Scientist: The target is a bacterial glutaredoxin domain-containing protein, and the binder is a nanobody.

Target sequence: MVYLLFTYPNCPNCESLKDSLSSRGIEYEELDLTRKESRQRIREFLQVLKRDESGGIILPTLIIKEGEEVKAVLNSREEFEQWWPSKE

Starting nanobody, numbered sequentially: QVQLVESGGSLVQPGGSLRLSCAASGRTSSLFDMGWFRQAPGKEREFVAAIVAKSGDTNYADSAKGRFTLSRDNTKNTVYLQMNSLKPDDTAVYYCAAMELTKGKKYSRLRWYWGQGTQVTVSS

Modelled complex:
Amino acid sequence: MVYLLFTYPNCPNCESLKDSLSSRGIEYEELDLTRKESRQRIREFLQVLKRDESGGIILPTLIIKEGEEVKAVLNSREEFEQWWPSKE
Amino acid sequence: QVQLVESGGSLVQPGGSLRLSCAASGRTSSLFDMGWFRQAPGKEREFVAAIVAKSGDTNYADSAKGRFTLSRDNTKNTVYLQMNSLKPDDTAVYYCAAMELTKGKKYSRLRWYWGQGTQVTVSS
Repeated sequence: MVYLLFTYPNCPNCESLKDSLSSRGIEYEELDLTRKESRQRIREFLQVLKRDESGGIILPTLIIKEGEEVKAVLNSREEFEQWWPSKE
Repeated sequence: QVQLVESGGSLVQPGGSLRLSCAASGRTSSLFDMGWFRQAPGKEREFVAAIVAKSGDTNYADSAKGRFTLSRDNTKNTVYLQMNSLKPDDTAVYYCAAMELTKGKKYSRLRWYWGQGTQVTVSS
């Protein structure tokens, strides 16, 4: 499983999600969207990213994938913790 | 909040060149990136090229490197895609795109703005 966490500065929801991941010993790649490399990377997932009613991509976004298969797209600690029991 | 208008799409022969333009209007000062995506029939929309609003740094998909050049005018509100050595595989609708991060009360959004597209056809 590969965990990709797209974040932005001054993001309490990002910190909460990071705390949940770290408490479970999960290694994840943090991709801060103020960096151009992170913005390049998120383009790989445009077809699966969750959007609000105006079409904006919701942040933070946690992408969980195995190989090329996206297993989950999660936007909060609550969503991650609801997903975690069924990860297998 | 941001409108994008593409122009310059045409029918060209293999090996030919074409220059696409995209004019941005509205609240453009908050944009992080501007650039181009394309979509061929039956395929997903794919990245072509982008320019970072603040620095002017460019980046390109592997399929575009060495053949396409992204630039912008003095106002930084118009971007150009110079396409050289065109191949039939470059046939697609080309979409101008712009990206911004908007802060909200609960969470932020990564907003993509898209133009209506301009058709590029590379055929003998």

Where is the site?

Colleague: It spans a helical face carrying the target's K36, R39, R43 and L46, a strand region from D52 to L59, and a loop around Y8. All the structures are models, so every effect on binding is a prediction, not a measurement. Each mutant is built on the best design so far, the template, and compared with it.

Scientist: In the binder's CDR3 loop, R109 forms a salt bridge with target D52, and R111 hydrogen-bonds to target S54. Does binding survive R109->P + R111->N intact?

Colleague: No, it is predicted to weaken greatly, and no reliable pose emerges. Proline removes a charge and constrains the backbone, while asparagine shortens the reach toward S54. Either could be responsible.

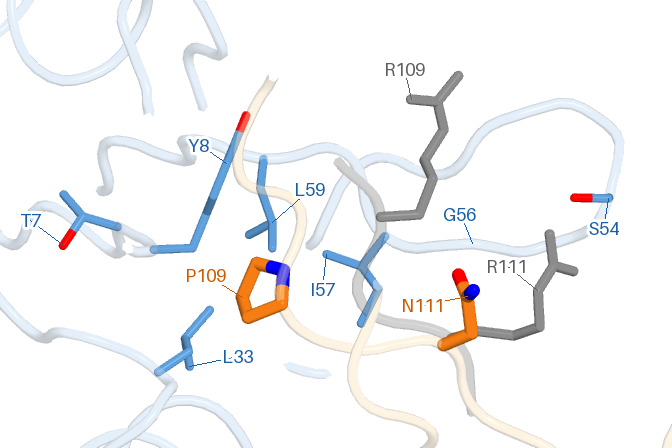
R109->P + R111->N overlaid on the template's pose near target S54, G56 and I57, with old side chains gray, new ones orange and target residues blue. Only one of the repeated predictions is pictured each time, with dashes for its possible hydrogen bonds; the text follows the consensus of the predictions, so the two can differ.

Scientist: Binder N59 touches target Q40 and hydrogen-bonds to R43. Binder S108 contacts target Y8 and pairs backbones with L59. How should N59->S + S108->T rank against the template?

Colleague: Far below it in predicted binding, with no dependable placement. Serine may fall short of R43, or threonine's branch may disturb the backbone pairing.

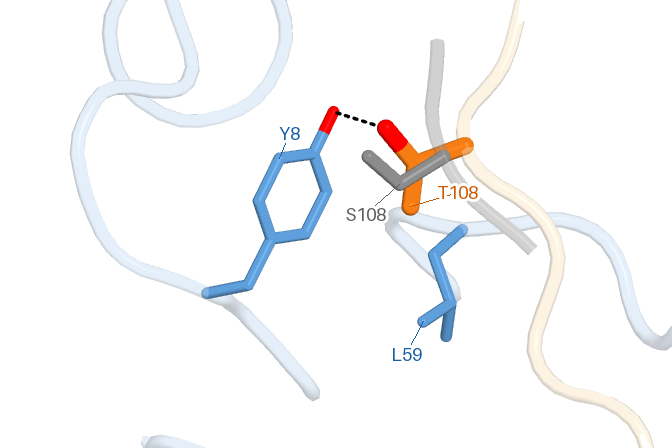
S108->T beside target Y8 and L59.

Scientist: Binder F32 rests against target T34 and R39, and binder L101 against target Y8. Could F32->Y + L101->Y weaken the interaction?

Colleague: Yes, a large loss is expected. The pose is uncertain, so crowding by the larger tyrosines is only a guess.

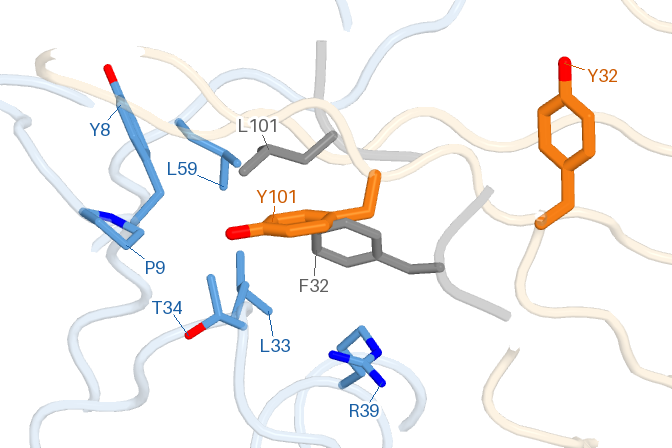
F32->Y + L101->Y overlaid on the template's pose near target Y8, T34 and R39.

Scientist: Binder M99 lies against target R39. True or false: M99->E would outperform the template.

Colleague: False, the two are predicted to tie. E99 forms a salt bridge with target R43, while binder L110 loses contact with target L33. The new charge pair may merely offset lost packing, and the template keeps M99.

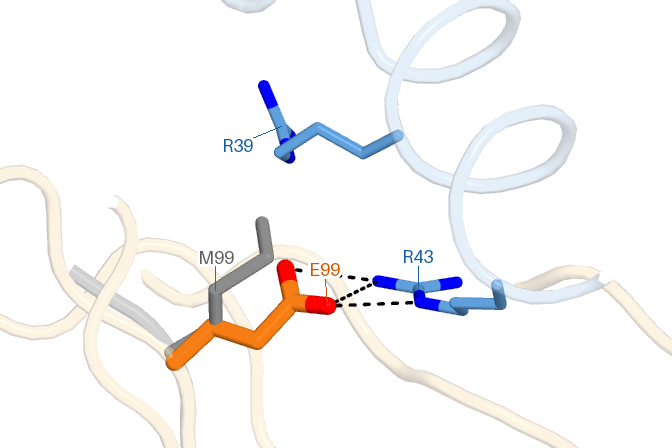
M99->E beside target R39 and R43.

Scientist: Binder D33 makes a salt bridge with target R39, and binder Y107 leans on target I58. Does binding survive D33->E + Y107->F?

Colleague: No, computed binding falls sharply, leaving no trustworthy pose. Both changes look conservative, but a longer acid could misalign the bridge, or the tyrosine hydroxyl could matter.

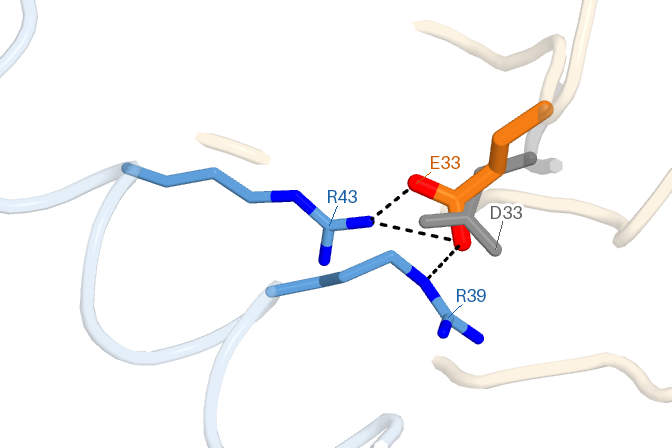
D33->E beside target R39 and R43.

Scientist: With binder M99 still on target R39 and Y107 on target I58, where does M99->Y + Y107->L rank?

Colleague: Far below the template, by prediction. Without a credible complex, I cannot tell whether the trouble is gaining a ring at 99 or losing one at 107.

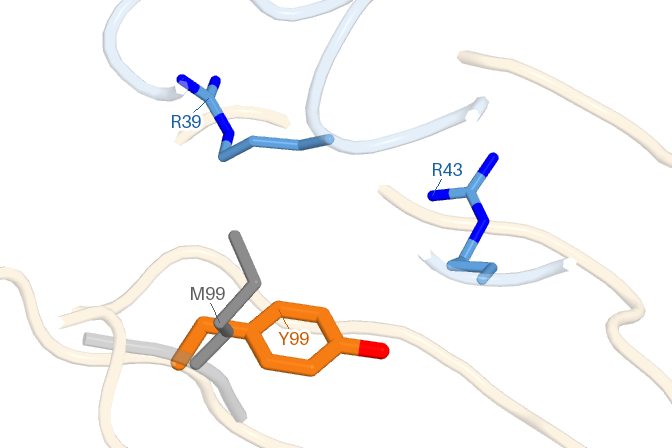
M99->Y overlaid on the template's pose near target R39 and R43.

Scientist: Binder K103 only grazes target P9 and N10, while binder W112 sits against target R43, L46 and I57. Could K103->R + W112->Y weaken the interaction?

Colleague: Unlikely; it is predicted to strengthen it greatly, and this becomes the template. Y112 keeps L46 and I57 but leaves R43, R103 has no persistent contact, and binder L101 slips off target Y8. The smaller ring may fit better, but the contacts do not explain the gain, and neither change is tested alone.

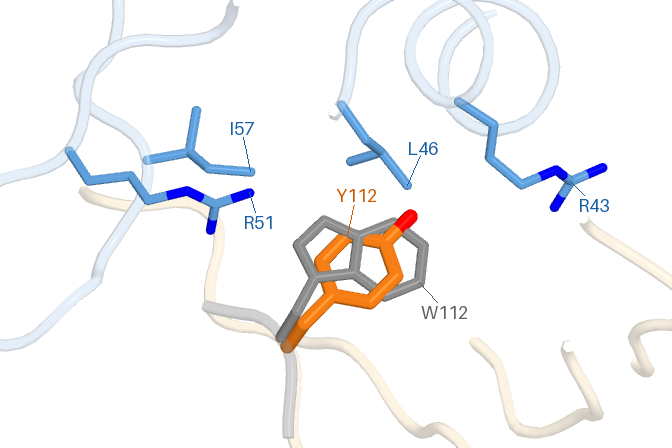
W112->Y among target R43, L46, R51 and I57.

Scientist: Binder L101 now just brushes target Y8, T34 and L59. True or false: L101->V would outperform the template.

Colleague: True, modelled binding improves, and V101 is carried forward. It settles against Y8, as do binder F32 and R103, and R103 hydrogen-bonds to the backbone of target P9. Binder S108 loses Y8, and R109 loses target I58. The shorter side chain probably lets its neighbours regroup around Y8.

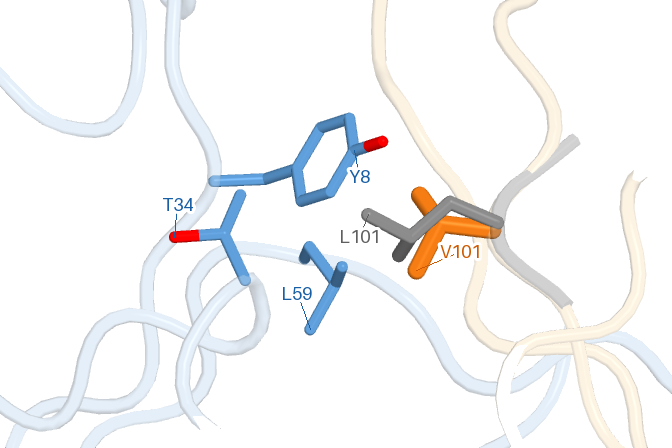
L101->V beside target Y8, T34 and L59.

Scientist: Binder V52 touches target K36, and the backbone of binder K106 hydrogen-bonds to target N13. Does binding survive V52->L + K106->H?

Colleague: No, it is predicted to be much weaker, with no settled pose. Leucine might crowd K36, or histidine might reshape the loop near N13.

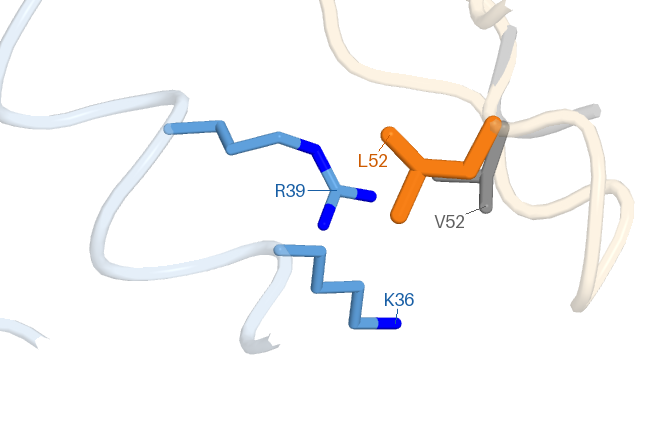
V52->L overlaid on the template's pose near target K36 and R39.

Scientist: Binder R109 pairs with target D52. Binder L110 nestles against target I42 and I57, and shares a backbone hydrogen bond with I57. How should R109->D + L110->I rank?

Colleague: Far below the template in computed binding, and its placement is unresolved. Aspartate would plausibly repel D52, while isoleucine's branching could disturb the backbone pairing.

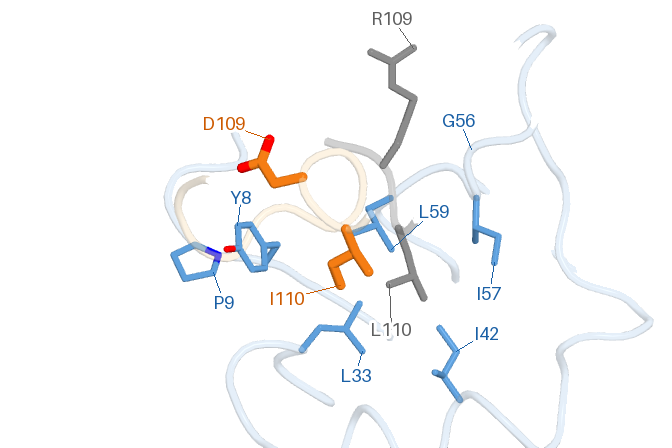
R109->D + L110->I overlaid on the template's pose near target I42, G56 and I57.

Scientist: Binder F32 contacts target Y8 and R39, and R111 still hydrogen-bonds to target S54. Could F32->V + R111->I weaken the interaction?

Colleague: Yes, the predicted loss is large. V32 keeps only R39, and I111 merely skims target G56. Binder R109 picks up S54 and Y107 reaches target D52, but these apparently cannot replace the lost ring and R111's hydrogen bonds.

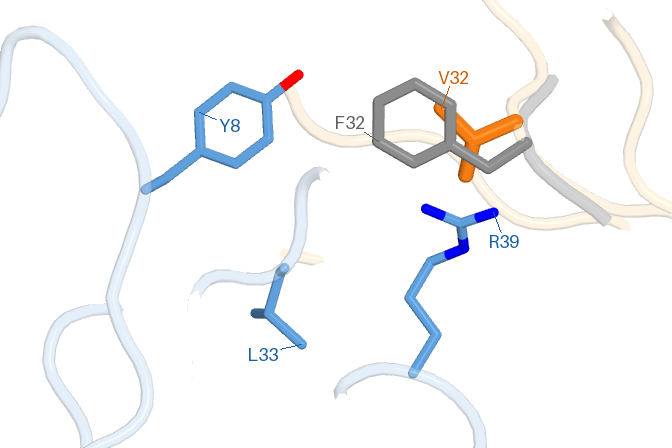
F32->V beside target Y8, L33 and R39.

Scientist: Binder R103 touches target Y8 and bonds to P9's backbone, while Y107 rests on target I58. True or false: R103->L + Y107->I would outperform the template.

Colleague: False, it is expected to underperform badly. L103 keeps Y8 without the hydrogen bond, and I107 hardly reaches target I58 and L59. Losing the ring at 107 is a plausible cause, though it is not isolated.

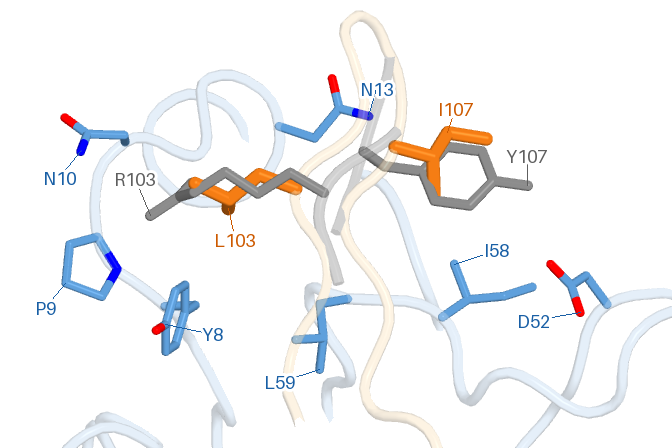
R103->L + Y107->I near target Y8, P9, I58 and L59.

Scientist: Binder K106 bonds through its backbone to target N13, and Y112 covers target L46 and I57. Does binding survive K106->F + Y112->E?

Colleague: No, modelled binding drops steeply. F106 scarcely meets N13. E112 keeps L46 and forms a salt bridge with target R51, but loses I57. Packing shifts elsewhere, and binder D57 loses its bridge to target K36. The new charge pair seems too little compensation.

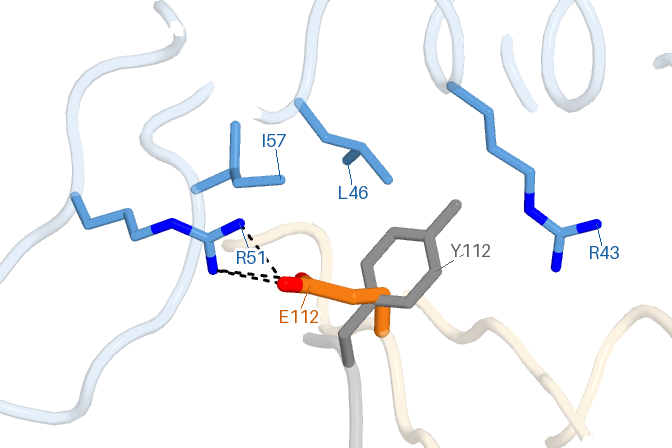
Y112->E among target L46, R51 and I57.

Scientist: Binder L110 still lies against target I42 and I57. Where does L110->S alone rank?

Colleague: Far below the template in the predictions, without a convincing pose. Serine could make the same backbone bond to I57, so leucine's hydrophobic bulk is probably what is missed.

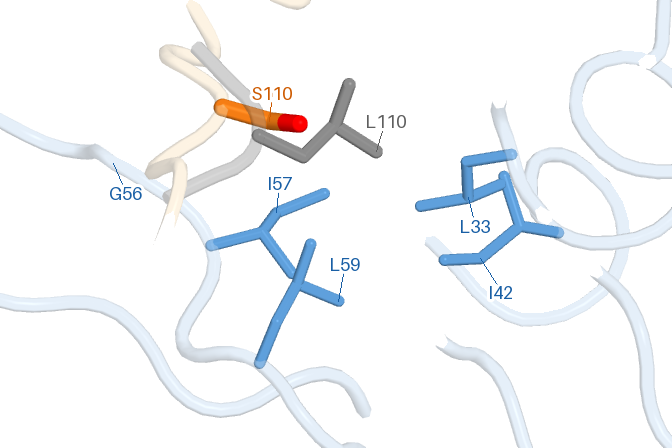
L110->S near target I42, I57 and L59.

Scientist: Binder S108 touches target L59 and pairs with its backbone. Could S108->A weaken the interaction?

Colleague: Unlikely; predicted binding stays similar. A108 keeps those contacts and adds target Y8, while target I58 trades binder Y107 for R109. The hydroxyl appears dispensable, but with no clear gain the template retains S108.

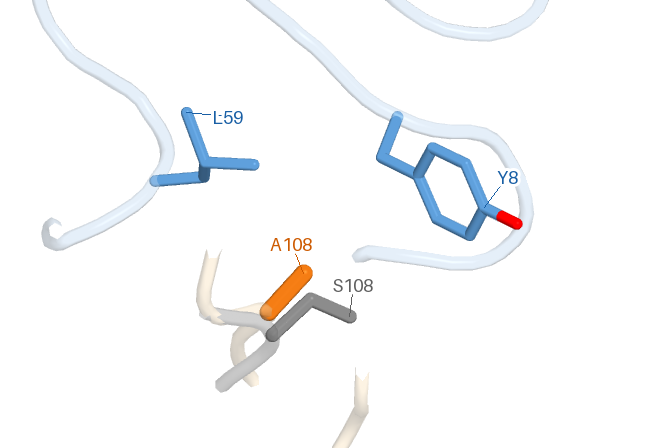
S108->A beside target Y8 and L59.

Scientist: Binder R103 contacts target Y8 and P9, whereas binder K105 has no lasting partner on the target. True or false: R103->I + K105->L would outperform the template.

Colleague: True, it is predicted to bind better and becomes the template. I103 keeps Y8 but loses the P9 bond, and L105 lightly brushes target P12. Binder K106 now pairs backbones with target N13, and Y107 gains target N13 and D52. The loop may be better seated, though neither change can take sole credit.

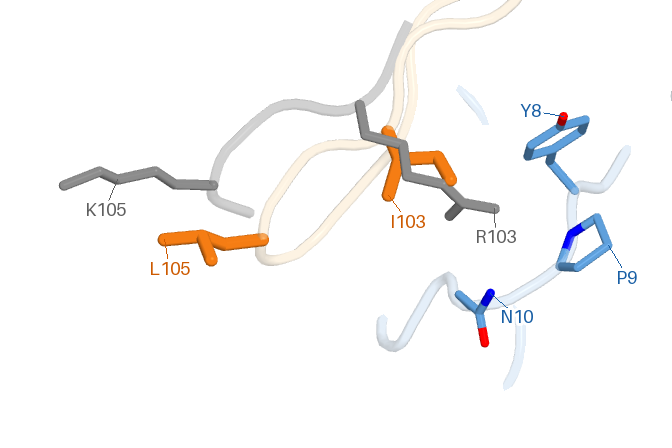
R103->I + K105->L near target Y8, P9 and N10.

Scientist: Binder V52 meets target K36, and I103 meets target Y8. Does binding survive V52->K + I103->T?

Colleague: No, a large weakening is predicted, with no reliable pose. Lysine may repel K36, and threonine offers Y8 less hydrophobic surface.

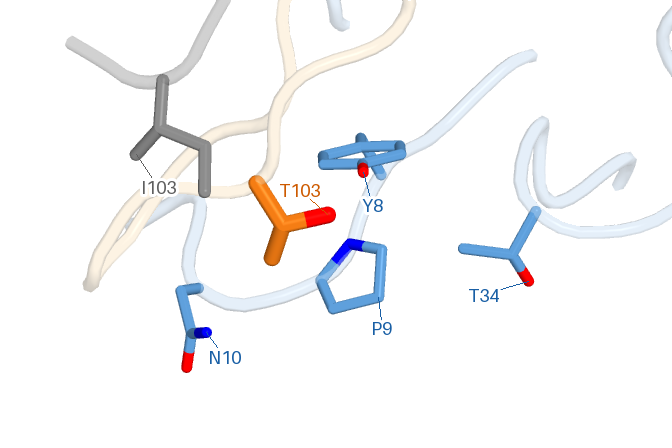
I103->T overlaid on the template's pose near target Y8, P9 and N10.

Scientist: Which design is best overall?

Colleague: The one carrying L101->V + K103->I + K105->L + W112->Y. It is predicted to bind far better than the start, with a confidently modelled interface.

Final sequence: QVQLVESGGSLVQPGGSLRLSCAASGRTSSLFDMGWFRQAPGKEREFVAAIVAKSGDTNYADSAKGRFTLSRDNTKNTVYLQMNSLKPDDTAVYYCAAMEVTIGLKYSRLRYYWGQGTQVTVSS

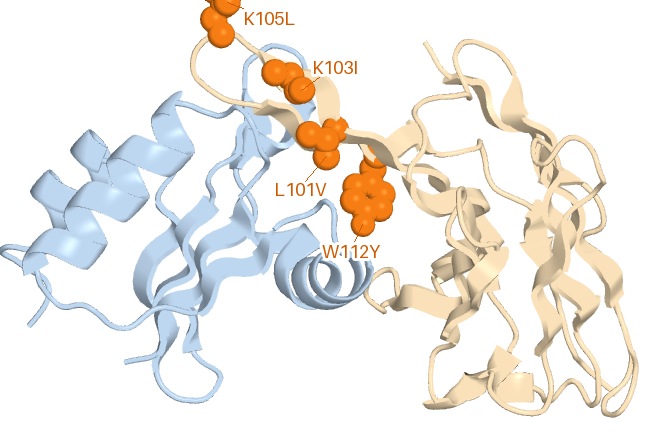
The final complex, with the target pale blue, the binder pale orange and side chains that differ from the start as orange spheres.

Scientist: What does this target want from a binder?

Colleague: The predictions favor a CDR3 that pairs its backbone with target L59 and I57 through binder positions 108 and 110. Serine or alanine suits 108, while 110 favors a hydrophobic leucine. Around these, they favor tyrosines at 107 and 112, arginines at 109 and 111 facing target D52 and S54, and branched hydrophobic side chains at 101 and 103 against target Y8.

On the helical face, the favored design sets binder D33 and D57 opposite target R39 and K36, with packing from binder F32, F37, F47, V52 and M99, and a hydrogen bond from binder N59 to target R43. Glutamate is also tolerated at 99.

The clearest thing to avoid is shrinking L110 to a small polar residue. With less certainty, because the changes come in pairs, the predictions also disfavor removing the arginines at 109 and 111, replacing Y107, stripping the ring from 32 or 112, and placing like charges opposite target D52 or K36.